The target is the C-terminal domain of a TetR family transcriptional regulator from Nonomuraea.

Target sequence: MDLTSACMPDAIASAHAEADDERHTERVGPLLAAQDRSERAEGVELMLSELLPLDERRRDEATVWLEFTMAARTRPELQPLARESYDGMRTLVRRIVEGVARHGALRAGTEVETERLCALLDGLTVEGVLHPDRMTPSAMVLALRRHLETLAEPGL
Starting binder sequence: SREEREKREKLLEKMIEKSGKLFDKLLRKYSDDDDDDDDPEGRRRRVNKVVKKFREKGVEELARDFYDLRQEFFKSADEYVDLLEKEEE

Here is the predicted structure of the unmutated complex.
Amino acid sequence: MDLTSACMPDAIASAHAEADDERHTERVGPLLAAQDRSERAEGVELMLSELLPLDERRRDEATVWLEFTMAARTRPELQPLARESYDGMRTLVRRIVEGVARHGALRAGTEVETERLCALLDGLTVEGVLHPDRMTPSAMVLALRRHLETLAEPGL
Amino acid sequence: SREEREKREKLLEKMIEKSGKLFDKLLRKYSDDDDDDDDPEGRRRRVNKVVKKFREKGVEELARDFYDLRQEFFKSADEYVDLLEKEEE
Repeated sequence: MDLTSACMPDAIASAHAEADDERHTERVGPLLAAQDRSERAEGVELMLSELLPLDERRRDEATVWLEFTMAARTRPELQPLARESYDGMRTLVRRIVEGVARHGALRAGTEVETERLCALLDGLTVEGVLHPDRMTPSAMVLALRRHLETLAEPGL
Repeated sequence: SREEREKREKLLEKMIEKSGKLFDKLLRKYSDDDDDDDDPEGRRRRVNKVVKKFREKGVEELARDFYDLRQEFFKSADEYVDLLEKEEE
């Protein structure tokens, strides 16, 4: 109940926030499935959502990811692993963007759109870990969904 | 098709389960915590210990294991996209 308890209250507060966020995420999920989304966009959103800190487990994974990338910034022995891990995400994202482009949704801009989506995922991760009261699970999902909707729309 | 959508959805479930198991294994390996407690407090403590280890020297094995966990996810995700693309046919 003293100095040791200072660490425990933070853990308890995070658990409560996660519970609220899960309930909110569940409500948004059915709306996503029901109405305005192609099956491909829905499937991409669900898969990419595993990279975002949308619940306690994914927040813990994202936290470790951020520590890994920050450690690699100043330690040359870690830099190749961090670069290769980020390249793995970029390769997946590029494939997603190229899939949209095959249906005429993008003009010549697959590299820019690949970088945009990668940057969004990184930014949502940082914000979701560092500012969970503002960047909530529902806010992250809506940001990702909006971005994917922009990719899927024709250049009309 | 419905069959390919069902395969994709099952693959996503397996991806999520595998990722969680690999992460839990990593946390236990690098936390030096013999506590097998699965409650949120125990998990948070293990995460904090792993985070602290990244700030210490000699962490290449930890970094490699975390890299391998992410590469396994991306490998499965590539397979997931294969199924998404087949659904469009």

Every structure and every binding outcome below is a computed estimate; nothing here has been measured in a laboratory.

## Step 1: A77G/E85D

Both mutations sit on the binder's third helix, and the starting design is the reference. A77 is a small nonpolar residue resting against target M47 and L92. E85 forms salt bridges with two target arginines, R95 and R102.

With A77G/E85D introduced, the predicted affinity of the binder for the target holds about steady, so the reference stays as it is.

In the new model G77 makes only slight contact with M47 and L92. D85 keeps its bridge to R102 but trades R95 for R40, another target arginine. Aspartate carries the same negative charge as glutamate, which probably helps it find a partner in this arginine-rich patch. With two mutations made together, their separate effects stay unknown.

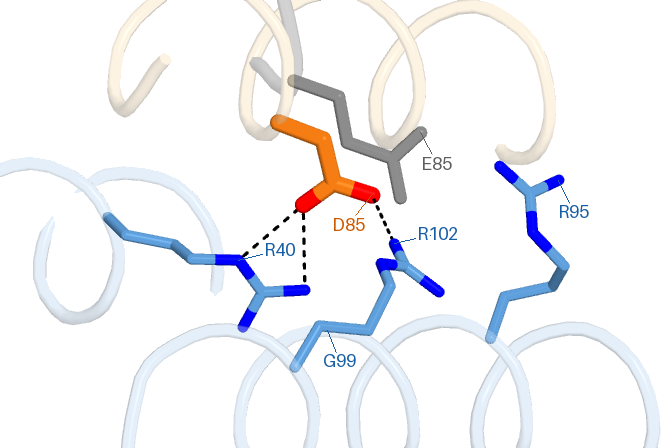
Close-up of E85D near target R40, R95, G99 and R102, with the old side chain in gray, the new one in orange and the target's residues in blue. The close-ups each come from a single predicted structure, whose polar contacts are dashed; the description keeps to bonds found in a majority of the models.

## Step 2: E60Q/V81F

E60 opens the binder's helix 3 and lies against target E77, an uneasy pairing of two negative charges. V81, further along the same helix, packs against target R95.

Judged against the reference, the E60Q/V81F variant's predicted hold on the target is far looser. Neither mutation is kept.

Q60 is left with only light contact to E77 and L78. F81 reaches many more target residues: V44, M47, L92, R95 and I96. Its neighbors pay for that, since F74 no longer packs on target L51, and Y80 loses both its packing on target G43 and its hydrogen bond to that residue's backbone. A likely reading is that the bulky ring crowds this stretch of helix, though E60Q may share the blame.

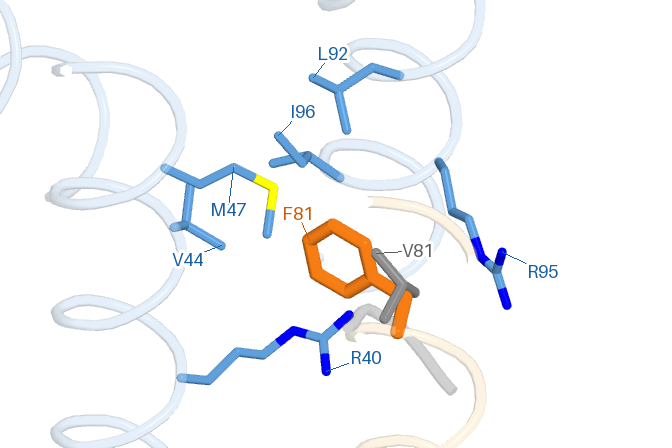
Close-up of V81F with target R40, V44, M47, L92, R95 and I96, the old binder laid onto the new pose.

## Step 3: F23G/R55E

F23, on helix 1, is an aromatic residue packed against target D60, E61 and V64. R55, on helix 2, forms a salt bridge with target E67.

F23G/R55E: predicted binding deteriorates versus the reference, which remains unchanged.

G23 has no side chain to offer and only grazes E61. E55 now has the same charge as E67, its old partner, and is left with a faint contact to target R75. Losing an aromatic contact and a salt bridge together plausibly explains the drop, but this pair cannot say which loss matters more.

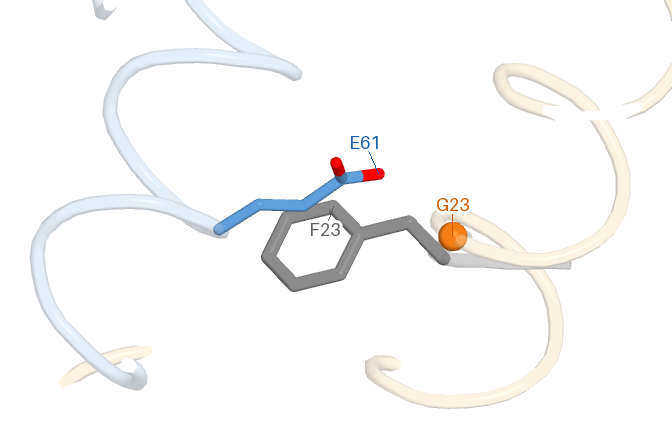
Close-up of F23G beside target E61, the old binder laid onto the new pose.

## Step 4: R5N/R44Y

R5, near the start of helix 1, forms salt bridges with target E39 and E42. R44, on helix 2, has only a marginal contact with target E56.

The R5N/R44Y change is predicted to be about neutral for binding, and the reference carries on without it.

N5 is uncharged and keeps just a light touch on E39, while Y44 settles on nothing in the target. Elsewhere, binder L12 picks up packing on target G43 and M47, and M15 also packs on M47. These new nonpolar contacts may offset the lost charge pairs. At the least, the R5 bridges do not look indispensable.

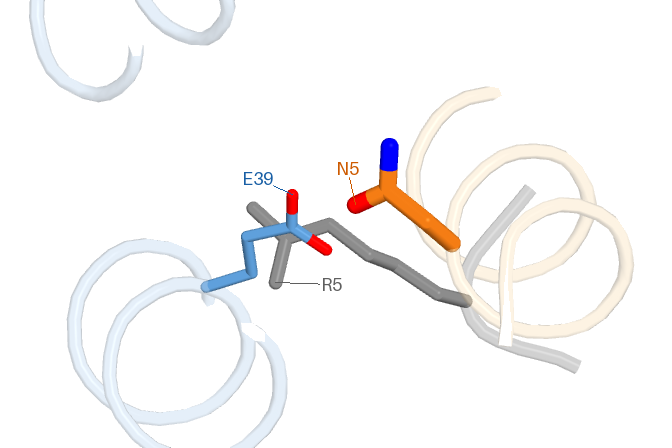
Close-up of R5N beside target E39, the old binder laid onto the new pose.

## Step 5: V59I/E60N

V59 lies in the loop between helices 2 and 3 and packs on target L78. Its neighbor E60 rests against target E77, as in step 2.

Flag on V59I/E60N: a large predicted affinity loss. The reference keeps V59 and E60.

I59 still covers L78 and adds contact with target R75, whereas N60 only brushes E77 and L78. The more telling change is next door, where the backbones of F54 and E56 both lose their hydrogen bonds to R75. Disturbing that turn is a plausible cause. E60 has now been replaced twice in variants with large predicted losses, but each time with a partner mutation, so its own contribution is not isolated.

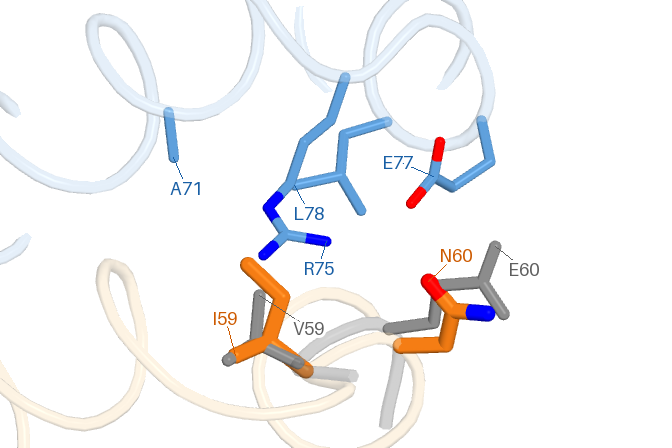
Close-up of V59I/E60N with target A71, R75, E77 and L78.

## Step 6: K57T

K57 sits near the end of helix 2 and comes only marginally close to target R75. Both residues are positively charged.

With K57T introduced, the predicted affinity of the binder for the target rises. K57T is carried forward, and the design that contains it becomes the reference.

The contact list gives little hint of why. T57 touches R75 as lightly as lysine did, and two contacts with target S85 disappear: the packing of Y67 and the hydrogen bond from R70. One modest inference is that removing a positive charge near R75 eases some repulsion.

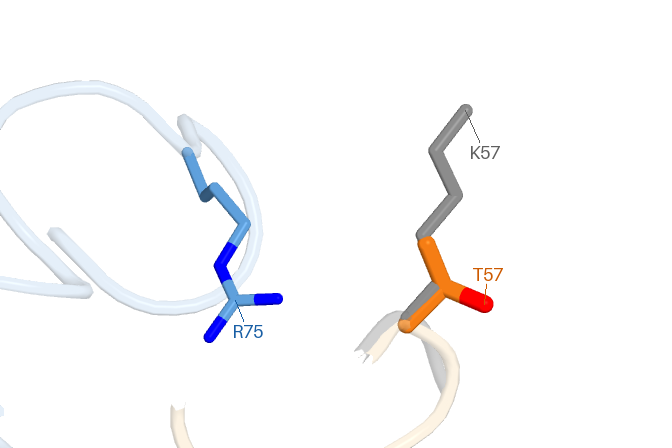
Close-up of K57T beside target R75.

## Step 7: Q71W/L84R

Both positions are on helix 3. Q71 has slight contact with target E84 and S85. L84, toward the end of the helix, packs on target R40.

Judged against the reference, the Q71W/L84R variant's predicted hold on the target is far looser, and the reference stands.

W71 finds no lasting contact with the target. R84 still lies against R40, but now sets one positive charge beside another, and nearby Y80 loses its hydrogen bond to the backbone of target G43. Repulsion at R40 is a reasonable suspect, although the large tryptophan could also contribute.

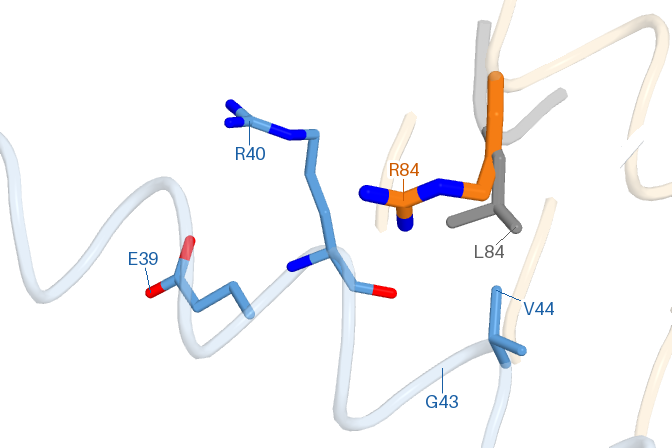
Close-up of L84R with target E39, R40, G43 and V44.

## Step 8: V51A

V51, on helix 2, packs on target E67. Here one nonpolar side chain replaces another, only smaller.

V51A: predicted binding holds about steady versus the reference, so valine stays.

A51 still rests against E67, and binder R55 now packs there too. In exchange, F54 loses its contact with target A71, and E60 moves away from target E77. The simplest inference is that this spot needs little bulk, since the smaller side chain preserves the main contact.

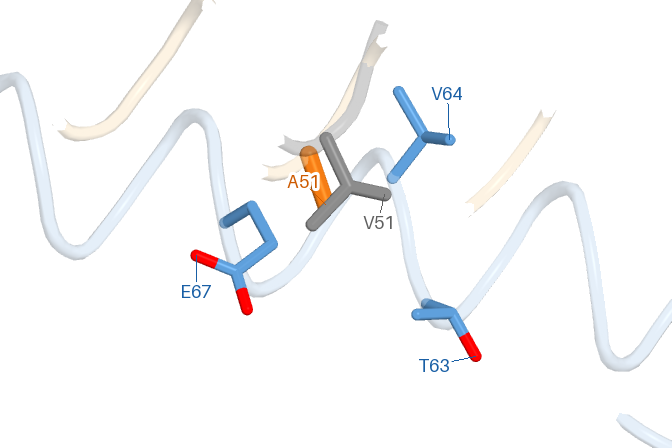
Close-up of V51A with target T63, V64 and E67.

## Step 9: G20A

G20 lies on helix 1, where it just reaches target R57. Alanine adds a single methyl group.

The G20A change is predicted to hurt binding, and glycine is retained.

On paper the contacts look slightly richer: A20 packs on R57, and Y67 regains its packing on target S85. The contacts therefore don't explain the result. It is a useful reminder that a longer contact list need not mean a stronger predicted interface.

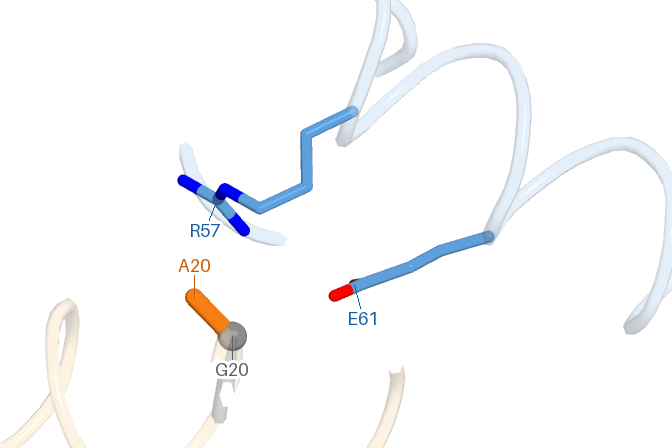
Close-up of G20A with target R57 and E61.

## Step 10: S19Y/Y67K

S19, on helix 1, barely meets target E61. Y67, on helix 3, packs on target L81 and E84 and also forms a hydrogen bond with E84.

Flag on S19Y/Y67K: a predicted affinity gain. Both mutations are carried forward, joining K57T in the new reference.

Y19 now packs on E61. K67 keeps the packing on L81 and E84 and replaces the hydrogen bond with a salt bridge to E84. Around them, R70 regains its hydrogen bond to target S85, Q71 bonds to the backbone of E84, and E60 shifts from target E77 to L78. Matching a lysine to an acidic residue is a likely contributor, but the two mutations arrived together and share the credit.

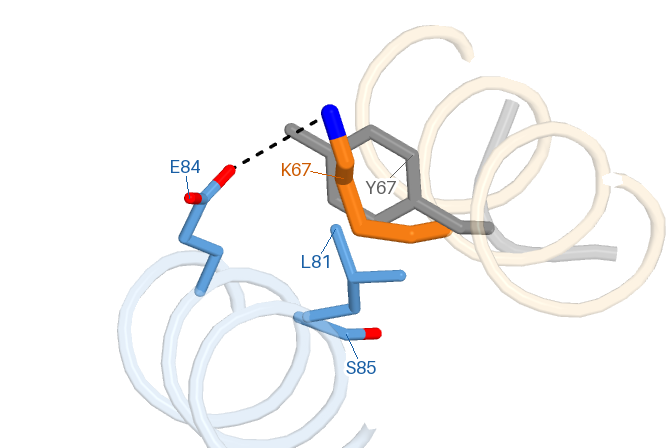
Close-up of Y67K with target L81, E84 and S85.

## Step 11: E85D

E85 is tested again, this time alone. In the current reference it still bridges target R95 and R102.

With E85D introduced, the predicted affinity of the binder for the target holds about steady. Glutamate remains in the reference.

D85 forms salt bridges with R40 and R95, while its backbone hydrogen-bonds to R102. Nearby, D78 loses its packing on R95 and its backbone hydrogen bond to that residue. As in step 1, the negative charge appears to matter more than the length of the side chain carrying it.

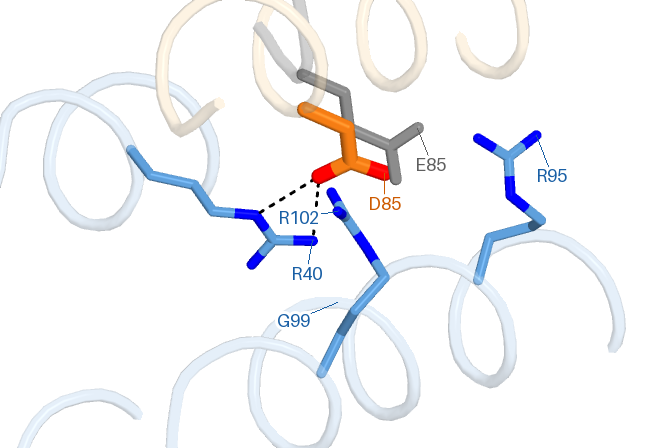
Close-up of E85D with target R40, R95, G99 and R102.

## Step 12: E9D

E9 is on helix 1 and has no stable contact with the target. The mutation shortens the side chain and keeps its charge.

Judged against the reference, the E9D variant's predicted hold on the target is neither clearly firmer nor looser, and E9 stays.

D9 only skims target I12, and F74 gains packing on target L92. A conservative swap at a position that hardly meets the target would be expected to change little.

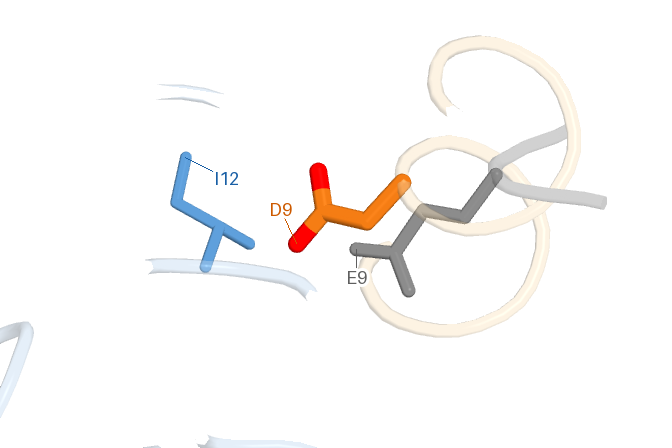
Close-up of E9D beside target I12.

## Step 13: F23Y

F23 returns from step 3, now without a partner mutation. It packs on target D60, E61 and V64, and tyrosine differs from it by one hydroxyl group.

F23Y: predicted binding deteriorates versus the reference, so phenylalanine is kept.

Y23 gains a hydrogen bond to the backbone of E61 and still packs on that residue, but its contacts with D60 and V64 are gone. Binder R43 adds a salt bridge with E61, and E60 lets go of target L78. The likely lesson is that the added polar group does not repay the lost packing.

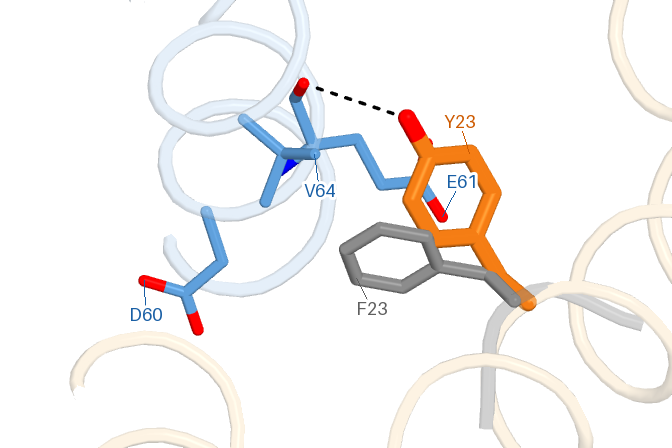
Close-up of F23Y with target D60, E61 and V64.

## Step 14: V47A/N48L

Both residues are on helix 2. V47 packs on target D60, while N48 has no settled contact with the target.

The V47A/N48L change is predicted to be about neutral for binding, and the reference is unchanged.

A47 still packs on D60, and L48 is as detached from the target as asparagine was. V51 gains contacts with target T63 and V64, while F54 loses A71 and E60 loses L78. Since the one direct contact survives the trimming, a small effect is unsurprising.

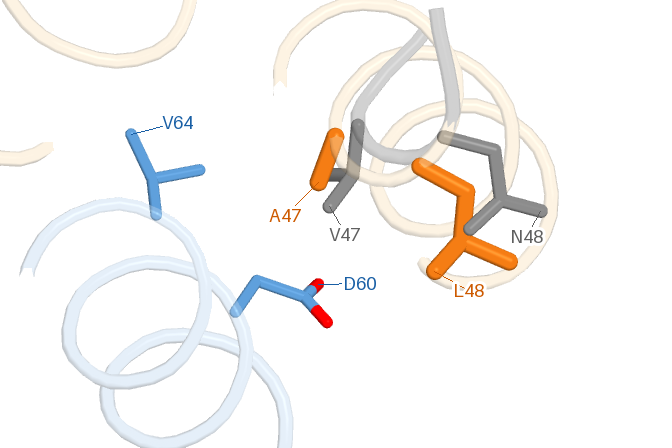
Close-up of V47A/N48L with target D60 and V64.

## Step 15: I16F

I16, on helix 1, packs on target E50. Phenylalanine offers a larger, aromatic surface.

Flag on I16F: a probable no-op for predicted affinity. Isoleucine stays in the reference.

F16 reaches target M8 and M47 as well as E50, and Y19 also comes to pack on E50. Against this, E60 loses target L78, F74 loses L51, and D78 gives up its backbone hydrogen bond to R95. The extra nonpolar contact is probably offset by these losses.

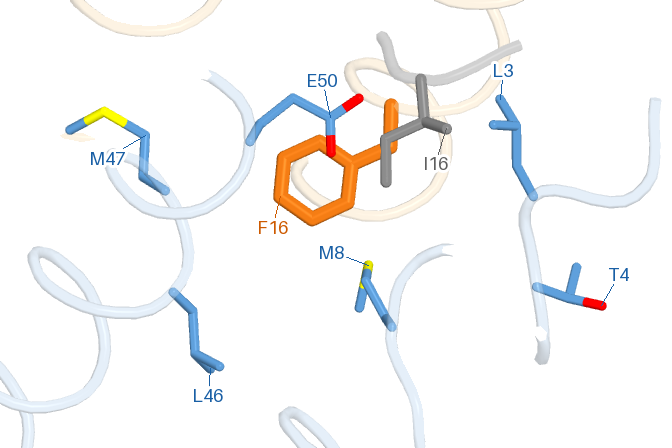
Close-up of I16F with target L3, T4, M8, L46, M47 and E50.

## Step 16: R43E/T57W

R43, on helix 2, forms a salt bridge with target D60. It also packs on target R57 and hydrogen-bonds to that residue's backbone, despite their like charges. T57, which came in at step 6, makes a backbone hydrogen bond to target R75.

With R43E/T57W introduced, the predicted affinity of the binder for the target falls, and neither mutation is kept.

E43 now faces D60 with a matching negative charge. W57 makes only passing contact with R75 and E77, although the backbone of F54 takes up a hydrogen bond to R75. Turning a salt bridge into a like-charge pair is a plausible cause, but the tryptophan's part cannot be separated from it.

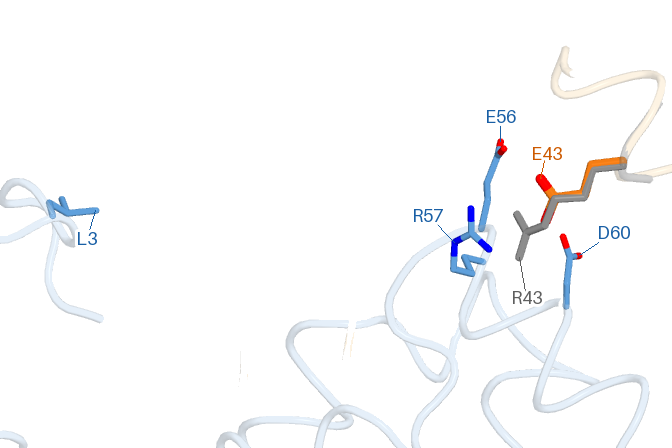
Close-up of R43E with target L3, E56, R57 and D60.

## Step 17: G20A/E85D

Two earlier mutations now appear together. G20 lightly touches target R57 and E61, and E85 bridges target R95 and R102.

Judged against the reference, the G20A/E85D variant's predicted hold on the target is neither clearly firmer nor looser. Both original residues remain.

A20 packs on R57, as it did in step 9, and D85 pairs with R40 and R102, as it did in step 1. D78 again loses its packing and backbone hydrogen bond at R95. The contacts do not show why G20A costs less here than it did alone. The surrounding sequence has changed since then, so the penalty may depend on context.

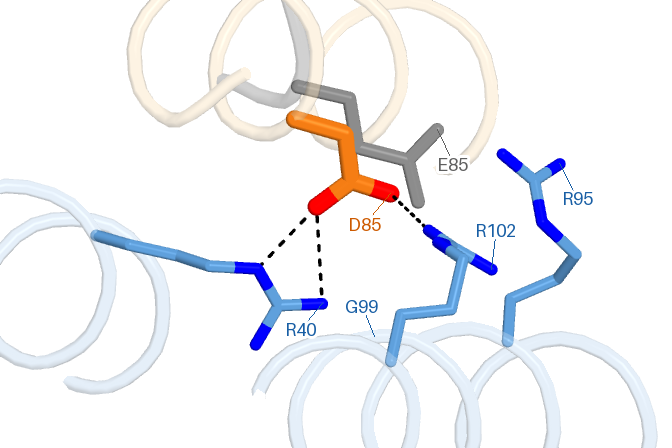
Close-up of E85D with target R40, R95, G99 and R102, the old binder laid onto the new pose.

## Step 18: V81L

V81, on helix 3, packs on target R95. Leucine is somewhat larger but, unlike the phenylalanine of step 2, not aromatic.

V81L: predicted binding holds about steady versus the reference, and valine stays.

L81 keeps R95 and adds target M47 and I96, while D78 loses its packing on R95. A modest increase in nonpolar size seems to be accommodated here, without a clear return.

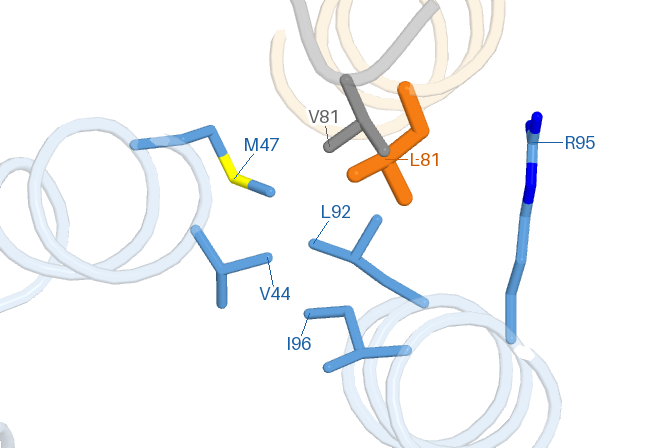
Close-up of V81L with target V44, M47, L92, R95 and I96.

## The final design

The best design is the one reached at step 10. It differs from the start by K57T, S19Y and Y67K, and is predicted to bind better than the starting sequence.

Final binder sequence: SREEREKREKLLEKMIEKYGKLFDKLLRKYSDDDDDDDDPEGRRRRVNKVVKKFRETGVEELARDFKDLRQEFFKSADEYVDLLEKEEE

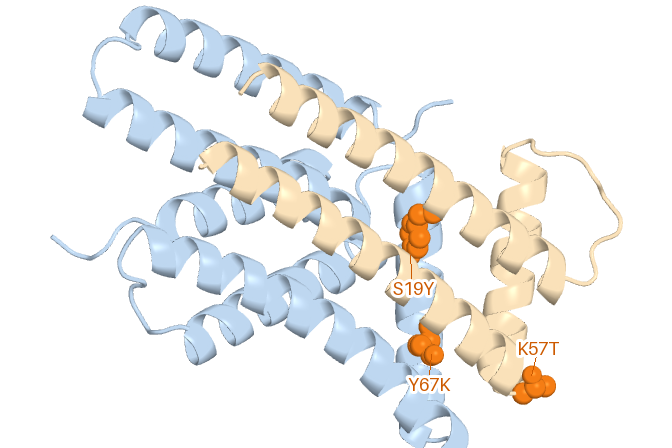
The whole final complex, with the target in pale blue, the binder in pale orange and the side chains that differ from the start as orange spheres.

## What this target wants from a binder

The predictions favor a binder that matches a helical surface where nonpolar patches are interspersed with charged residues. On helix 1, position 23 calls for phenylalanine: tyrosine alone is predicted to weaken binding, and glycine does so in a pair. Position 19 can hold a tyrosine against target E61, though its benefit was seen only together with Y67K.

Charges should be complementary. Positive side chains suit positions 43, 55 and 67, which face target D60, E67 and E84. Reversing the charge at 43 or 55 accompanies predicted losses, each time alongside another mutation. Near the end of helix 3, position 85 wants a negative charge among target R40, R95 and R102, and aspartate serves about as well as glutamate. Position 84 is better left nonpolar than given an arginine facing R40, with the caveat that Q71W was present too. The salt bridges of R5 seem dispensable.

Size needs restraint. Positions 47 and 51 tolerate alanine, position 16 accepts phenylalanine without clear gain, and position 81 takes leucine but may not take phenylalanine. Glycine is the safer choice at position 20, although the penalty for alanine did not appear in every background.

Finally, treat the turn near target R75 with care. Threonine at 57 is the one single mutation here with a predicted gain, while changes at 59 and 60 came with large predicted losses whose individual causes remain unresolved. Across the whole series, adding contacts was no guarantee of a better prediction; keeping the existing packing and charge pairs intact was the sounder guide.